# Mutating a minibinder against an Arm DNA-binding domain-containing protein

The binder covers a mixed surface on its target, an Arm DNA-binding domain-containing protein from Alphaproteobacteria. Strands rich in lysine and arginine offer charged and polar partners, while helices present aliphatic and aromatic side chains among further charges.

Target sequence: MPNYHLTKSKIDRIKATEKEVVYWDEALSGFGLRVKPSGVKSFVIQYRNRQTGRSKRKTLGRYGPTLSLNEAREMARGLLADVLRGADPVAEARSIRQSANMSDLAEQYLSEHA

The starting design is an 82-residue minibinder with three helices and an acidic tail: QFSEDFQEALEIQLANLIYNYEYSRRRYGPDNEAIERLYRALFQEQEELSREFLRRPSAGSTAADLADALGFSLSDYSDDDQ

Computed backbone of the complex, before any changes:
Amino acid sequence: MPNYHLTKSKIDRIKATEKEVVYWDEALSGFGLRVKPSGVKSFVIQYRNRQTGRSKRKTLGRYGPTLSLNEAREMARGLLADVLRGADPVAEARSIRQSANMSDLAEQYLSEHA
Amino acid sequence: QFSEDFQEALEIQLANLIYNYEYSRRRYGPDNEAIERLYRALFQEQEELSREFLRRPSAGSTAADLADALGFSLSDYSDDDQ
């Protein structure tokens, strides 16, 4: 029962439970909605790295006024397609975090877009 | 003043947001108005939430609380597939 045809109306009706639950999208394999016990909803992708076989999960963003279902699904489609070509989005994001310039990058992006 | 776990959570989320933005620019072009508007809002939301947590050093400052507010999991970058 965890597979859904995700729509805005269904997402808006989902209630938090005592445990974190992921509702996987029927239409796009590896794309889902994570619902935390707090009620916070976020979009995720899950995939296996083609070189290592390790399972990876990456949060795309929080569901709300700033990030819609349609926006998240389009991003997931692109990322999951790139994974099939050998990419690893989690590893690439981890490299940004471990950059020697992380503090400078943080200031640049926050000041330019805030 | 903050635990290393809290500061790590801020860095993880910011790196994730930067990655998503740069990916979207490569895929949809650097002058896509909808993408720029979306990420302006997301970076602003990130800054506002981060600033609020930095001003409350004890009551709401755990890494898990920040991760929850921002909608991500600290395990997102784990190599463990359990």

Every structure and binding outcome here is a prediction drawn from a modelled interface, not a measurement. All mutations are in the binder, and each trial modifies the best design so far, called the reference.

## Trial 1: Phe43Ile, Glu45Gly, Leu70Asp

The binder with Phe43Ile, Glu45Gly and Leu70Asp is predicted to underperform the reference. In helix 2, Phe43 originally rests against target Tyr109 and His113, and Glu45 forms a salt bridge with target Arg62, which Leu70 grazes. The variant cannot be placed reliably, but glycine may cost both the charge pair and helix stability.

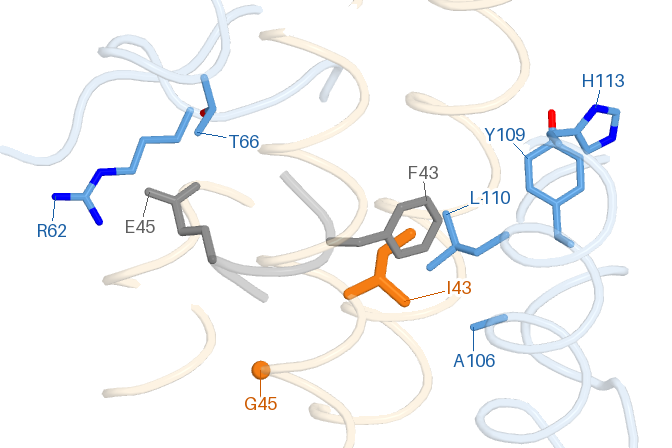
Phe43Ile and Glu45Gly near target Arg62, Tyr109 and His113, with old side chains gray, new ones orange and target residues blue. Only one of the repeated predictions is pictured each time, with dashes for its possible hydrogen bonds; the description keeps to bonds found in a majority of the models.

## Trial 2: Glu22Val, Glu36Gln, Phe43Ile

The Glu22Val, Glu36Gln and Phe43Ile variant is predicted to bind much like the reference, which stays. Val22 still meets target Tyr109 but cannot hydrogen-bond to it, position 36 remains peripheral, and Ile43 only brushes target Leu110. Contacts gained elsewhere may offset these losses.

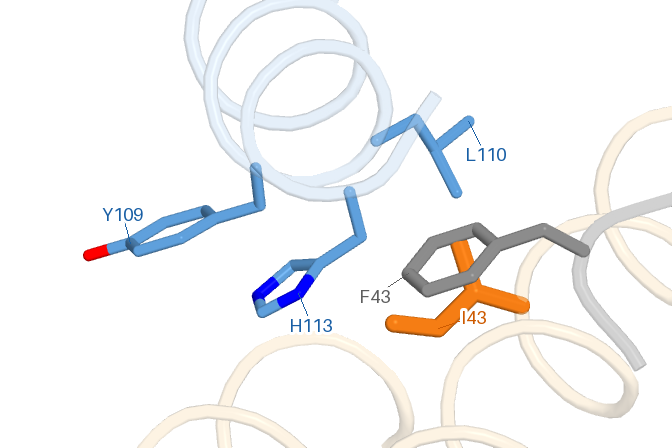
Phe43Ile beside target Tyr109, Leu110 and His113.

## Trial 3: Tyr19Lys, Phe72Lys

Modelling of Tyr19Lys with Phe72Lys indicates severely impaired binding. Tyr19 of helix 1 nestles among target Lys58, Leu79, Pro89, Ala93 and Ile96 and hydrogen-bonds to target Glu92, while Phe72 in the tail covers target Thr59. No dependable structure emerges, but lysine probably replaces such aromatic packing poorly.

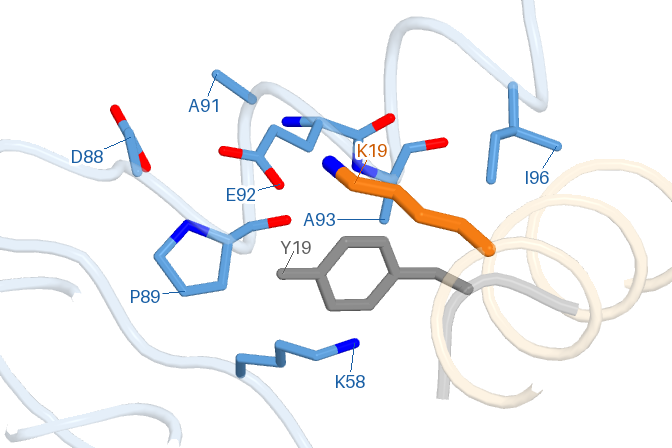
Tyr19Lys, laid onto the earlier design's pose, among target Lys58, Pro89, Glu92 and Ile96.

## Trial 4: Tyr39Met, Phe43Ala, Asp68Leu

For Tyr39Met, Phe43Ala and Asp68Leu, the prediction is a probable impairment. Tyr39 is marginal to the interface, but alanine removes the ring facing target Tyr109, and leucine cannot reproduce the hydrogen bond from Asp68 in helix 3 to target Ser38. The new contacts are uncertain.

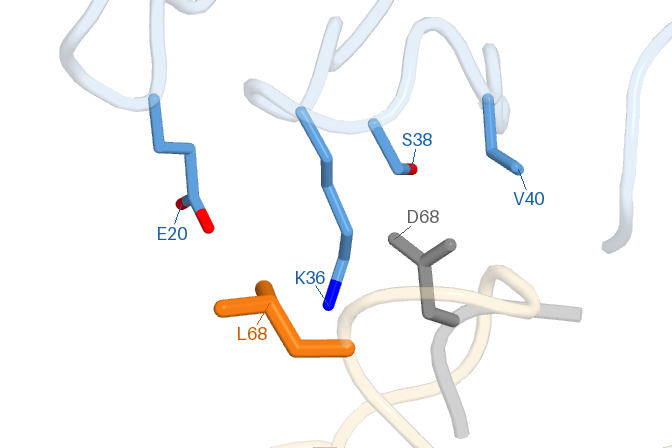
Asp68Leu near target Lys36, Ser38 and Val40.

## Trial 5: Glu22His, Glu36Gln, Asp68Leu

The binder with Glu22His, Glu36Gln and Asp68Leu is expected to fall short of the reference. It gives up the carboxylates that hydrogen-bond to target Tyr109 and Ser38, a plausible cause, although its own placement is unresolved.

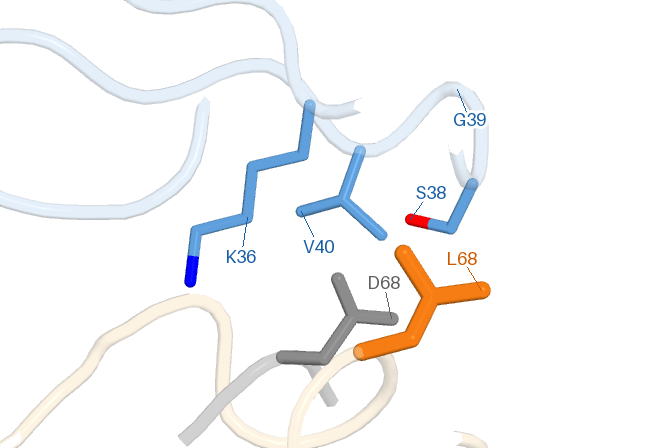
Asp68Leu, superimposed on the earlier design's pose, beside target Lys36 and Ser38.

## Trial 6: Tyr19Lys, Glu22Lys

The Tyr19Lys and Glu22Lys variant is a weaker predicted binder than the reference. Helix 1 loses its embedded ring and its acidic partner for target Tyr109. Repulsion from target Lys58 might also contribute, but there is no trustworthy arrangement to inspect.

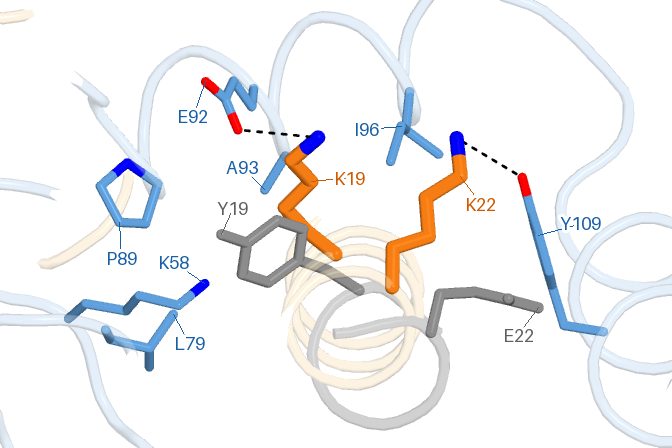
Tyr19Lys and Glu22Lys with target Lys58, Glu92, Ile96 and Tyr109.

## Trial 7: Asp68Glu

Modelling of Asp68Glu indicates essentially unaltered binding. The longer acid keeps the hydrogen bond to target Ser38, adds one to its backbone and leans against target Lys36. Either carboxylate apparently serves, and the starting design remains the reference.

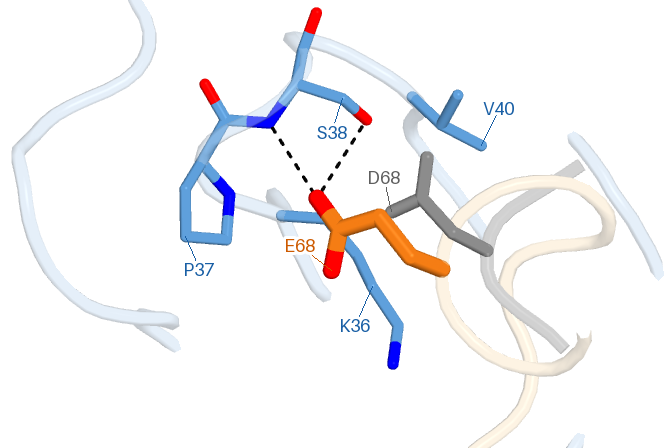
Asp68Glu beside target Lys36, Pro37 and Ser38.

## Trial 8: Leu38Asp, Asp80Tyr

For Leu38Asp with Asp80Tyr, the prediction is a probable improvement, and both are carried forward. Asp80 has no stable partner, whereas Tyr80 lies along target Ser55, Lys56 and Arg57, pairing backbones with the serine. Asp38 meets target Thr66 but brings a like charge near target Glu71, so the tail is the likelier source of the gain.

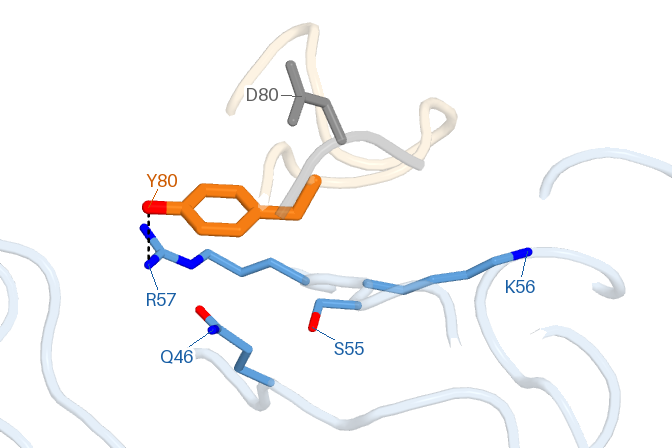
Asp80Tyr along target Ser55, Lys56 and Arg57, with the old binder laid onto the new pose.

## Trial 9: Ala15Val, Phe43Met, Gly71Asn

The binder with Ala15Val, Phe43Met and Gly71Asn is predicted to trail far behind the reference. Beforehand, Ala15 sits against target Ile96 and Arg97, Phe43 against target Tyr109 and Leu110, and the Gly71 backbone hydrogen-bonds to target Arg34 and Ser42. Enlarging the small residues may disturb a close fit, though the variant's position is undetermined.

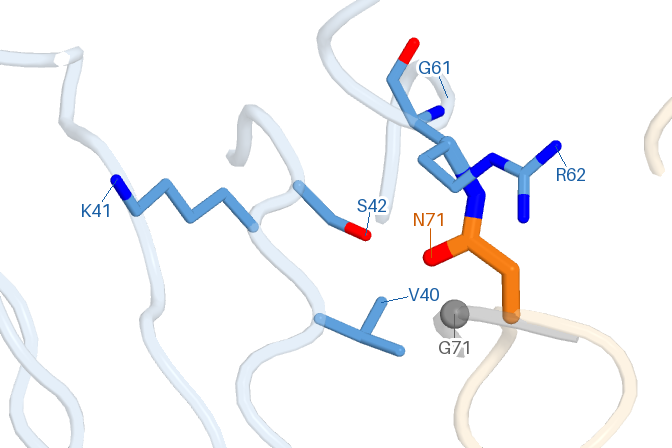
Gly71Asn near target Ser42, Gly61 and Arg62.

## Trial 10: Glu47Arg

The Glu47Arg variant is a stronger predicted binder and becomes the reference. Glu47 in helix 2 simply contacts target Leu110. Arginine keeps that contact, adds packing and a backbone hydrogen bond with target Tyr109, and forms a salt bridge with target Glu112. Its reach and complementary charge seem to outweigh the contacts that helix 1 loses with target Tyr109.

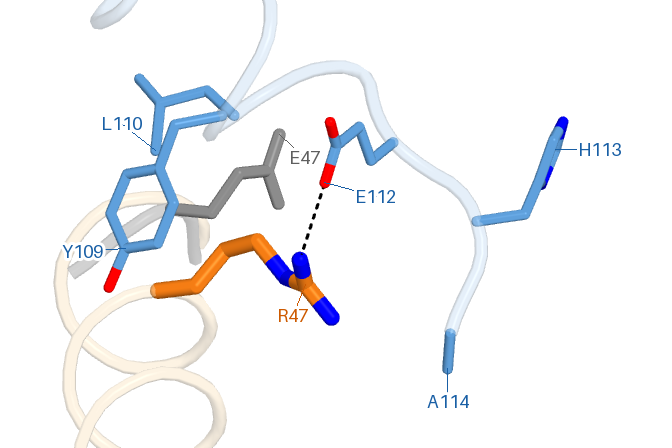
Glu47Arg with target Tyr109, Leu110 and Glu112.

## Trial 11: Glu22Arg, Gln46Ser

Modelling of Glu22Arg with Gln46Ser indicates improved binding, and both are kept. Position 22 only skims target Ile96 before and after, but the shorter Ser46 turns a glancing contact with target Tyr109 into a hydrogen bond. This may explain the gain, despite Tyr19 losing its bond to target Glu92.

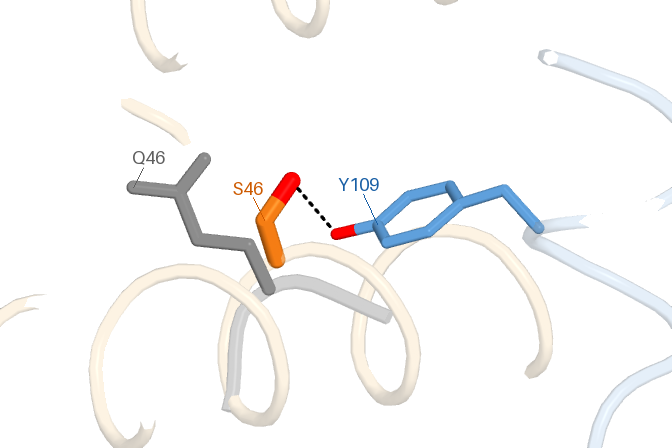
Gln46Ser beside target Tyr109.

## Trial 12: Glu11Leu, Ala69Tyr

For Glu11Leu with Ala69Tyr, the prediction is a probable impairment. Leu11 touches target Arg97 and Met102 but forfeits the salt bridge to the arginine. Tyr69 retains a backbone bond to target Arg62, while Glu45 loses its salt bridge there. The missing charge pairs may be responsible.

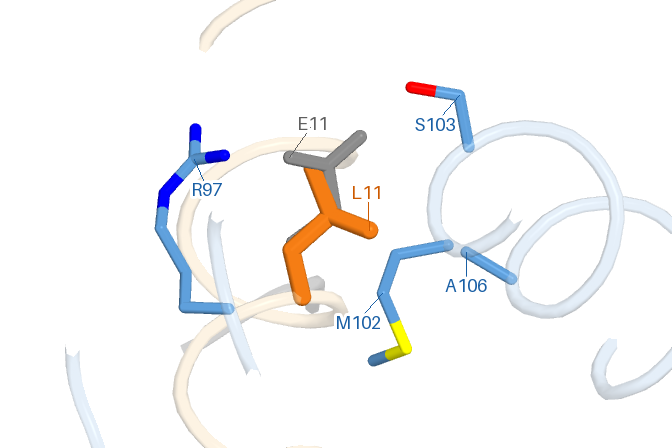
Glu11Leu near target Arg97 and Met102.

## Trial 13: Asp38Leu, Ala69Val

The binder with Asp38Leu and Ala69Val is predicted to outbind the reference and replaces it. Restored Leu38 settles against target Thr66 and Glu71, presumably relieving repulsion between acids. Val69 preserves the backbone bond to target Arg62, and its contribution cannot be separated.

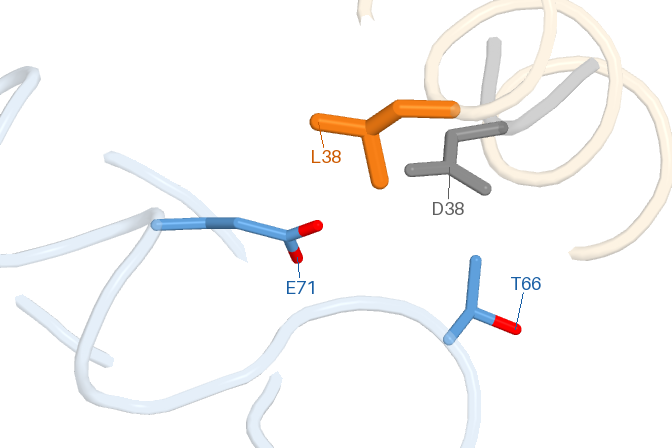
Asp38Leu beside target Thr66 and Glu71.

## Trial 14: Ala15Trp, Val69Tyr

The Ala15Trp and Val69Tyr variant is a weaker predicted binder than the reference. Trp15 exchanges target Ile96 for target Ala93 and Arg94, and Tyr69 loses the backbone bond to target Arg62. Bulky rings may prevent close seating at either site.

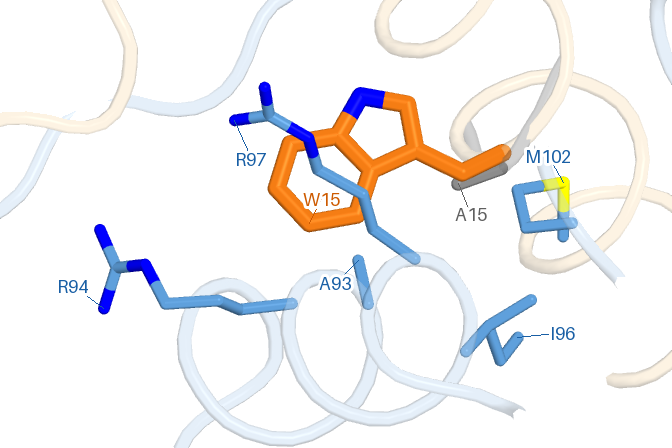
Ala15Trp among target Ala93, Arg94, Ile96 and Arg97.

## Trial 15: Leu38Arg, Leu70Glu

Modelling of Leu38Arg with Leu70Glu indicates greatly impaired binding. Arg38 leaves target Glu71 and hydrogen-bonds to the backbone of target Thr66, while Glu70 moves against target Arg62. These contacts alone do not explain the drop, but the binder also shifts, separating its Phe2 and Leu10 from target Leu110.

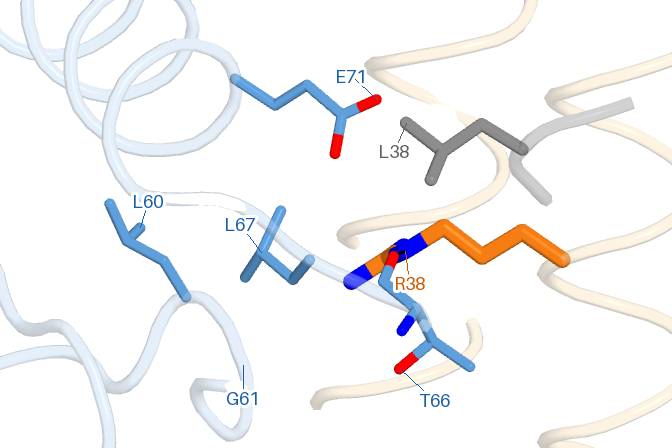
Leu38Arg near target Thr66, Leu67 and Glu71.

## Trial 16: Ser46Ile, Gly71Trp

For Ser46Ile with Gly71Trp, the prediction is a large impairment. Position 46 has only slight contact with target Tyr109 in both designs. Trp71 reaches target Gly61 and Arg62 but loses the backbone bond to target Arg34, suggesting that this loop depends on glycine's small size or flexibility.

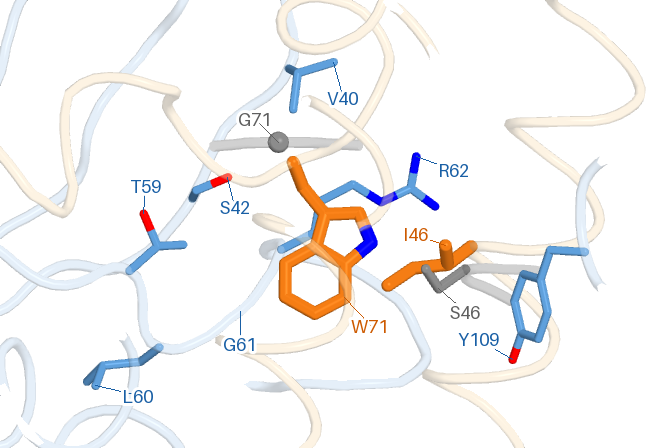
Gly71Trp and Ser46Ile with target Ser42, Gly61, Arg62 and Tyr109.

## Trial 17: Glu8Leu, Asn20Leu, Leu70Tyr

The binder with Glu8Leu, Asn20Leu and Leu70Tyr is predicted to outbind the reference, and all three are adopted. Asn20 hydrogen-bonds to target Lys58 and the target Leu60 backbone, whereas Leu20 makes nonpolar contact with target Leu60 and Met75. Positions 8 and 70 remain peripheral, making this hydrophobic match the likeliest explanation.

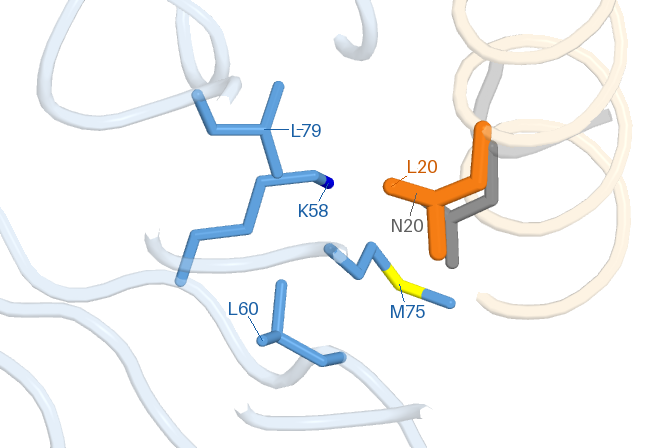
Asn20Leu among target Lys58, Leu60, Met75 and Leu79.

## Trial 18: Leu10Glu, Asp68Ser

The Leu10Glu and Asp68Ser variant is a weaker predicted binder than the reference. Leu10 lies against target Ala106, Tyr109 and Leu110, where glutamate finds no lasting contact. Ser68 still touches target Lys36 but loses both the salt bridge to it and the hydrogen bond to target Ser38. Either loss could account for the decline.

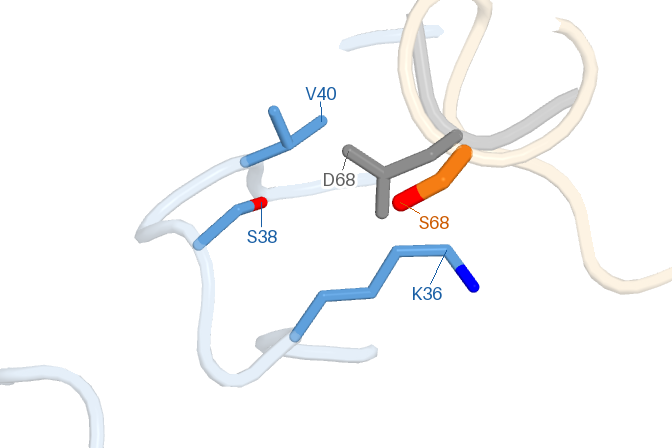
Asp68Ser beside target Lys36, Ser38 and Val40.

## The resulting design

The best design comes from trial 17 and is predicted to bind far better than the start, with a confidently modelled interface. It carries Glu8Leu, Asn20Leu, Glu22Arg, Gln46Ser, Glu47Arg, Ala69Val, Leu70Tyr and Asp80Tyr.

Final sequence: QFSEDFQLALEIQLANLIYLYRYSRRRYGPDNEAIERLYRALFQESRELSREFLRRPSAGSTAADLADVYGFSLSDYSDYDQ

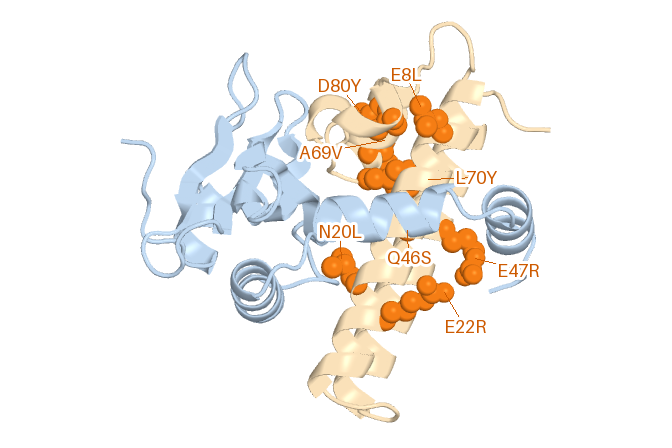
The final complex, with the target pale blue, the binder pale orange and side chains that differ from the start as orange spheres.

## What this target wants from a binder

The predictions favor a largely hydrophobic face on helix 1: Leu10 and Leu14 against target Ala106 and Tyr109, a small residue at 15, an aromatic ring at 19, and leucine at 20 beside target Leu60 and Met75. On helix 2 they favor an uncharged Leu38 near target Glu71 and arginine at 47 opposite target Glu112, the only gain isolated by a single mutation.

Along the target's basic strands, the favored binder offers an acid at 68, a compact residue at 69 and glycine at 71, followed by Phe72 against target Thr59. Its Asp76 and Asp79, never varied, pair with target Arg34 and Arg94. Tyr80 appears useful, although its partner changes to target Arg97 in the final model.

The predictions disfavor lysine at 19, charge at 10, arginine at 38, acids at 70, loss of the acids at 11 or 68, and added bulk at 15 or 71. Each of these cautions is an inference from mutations made in combination.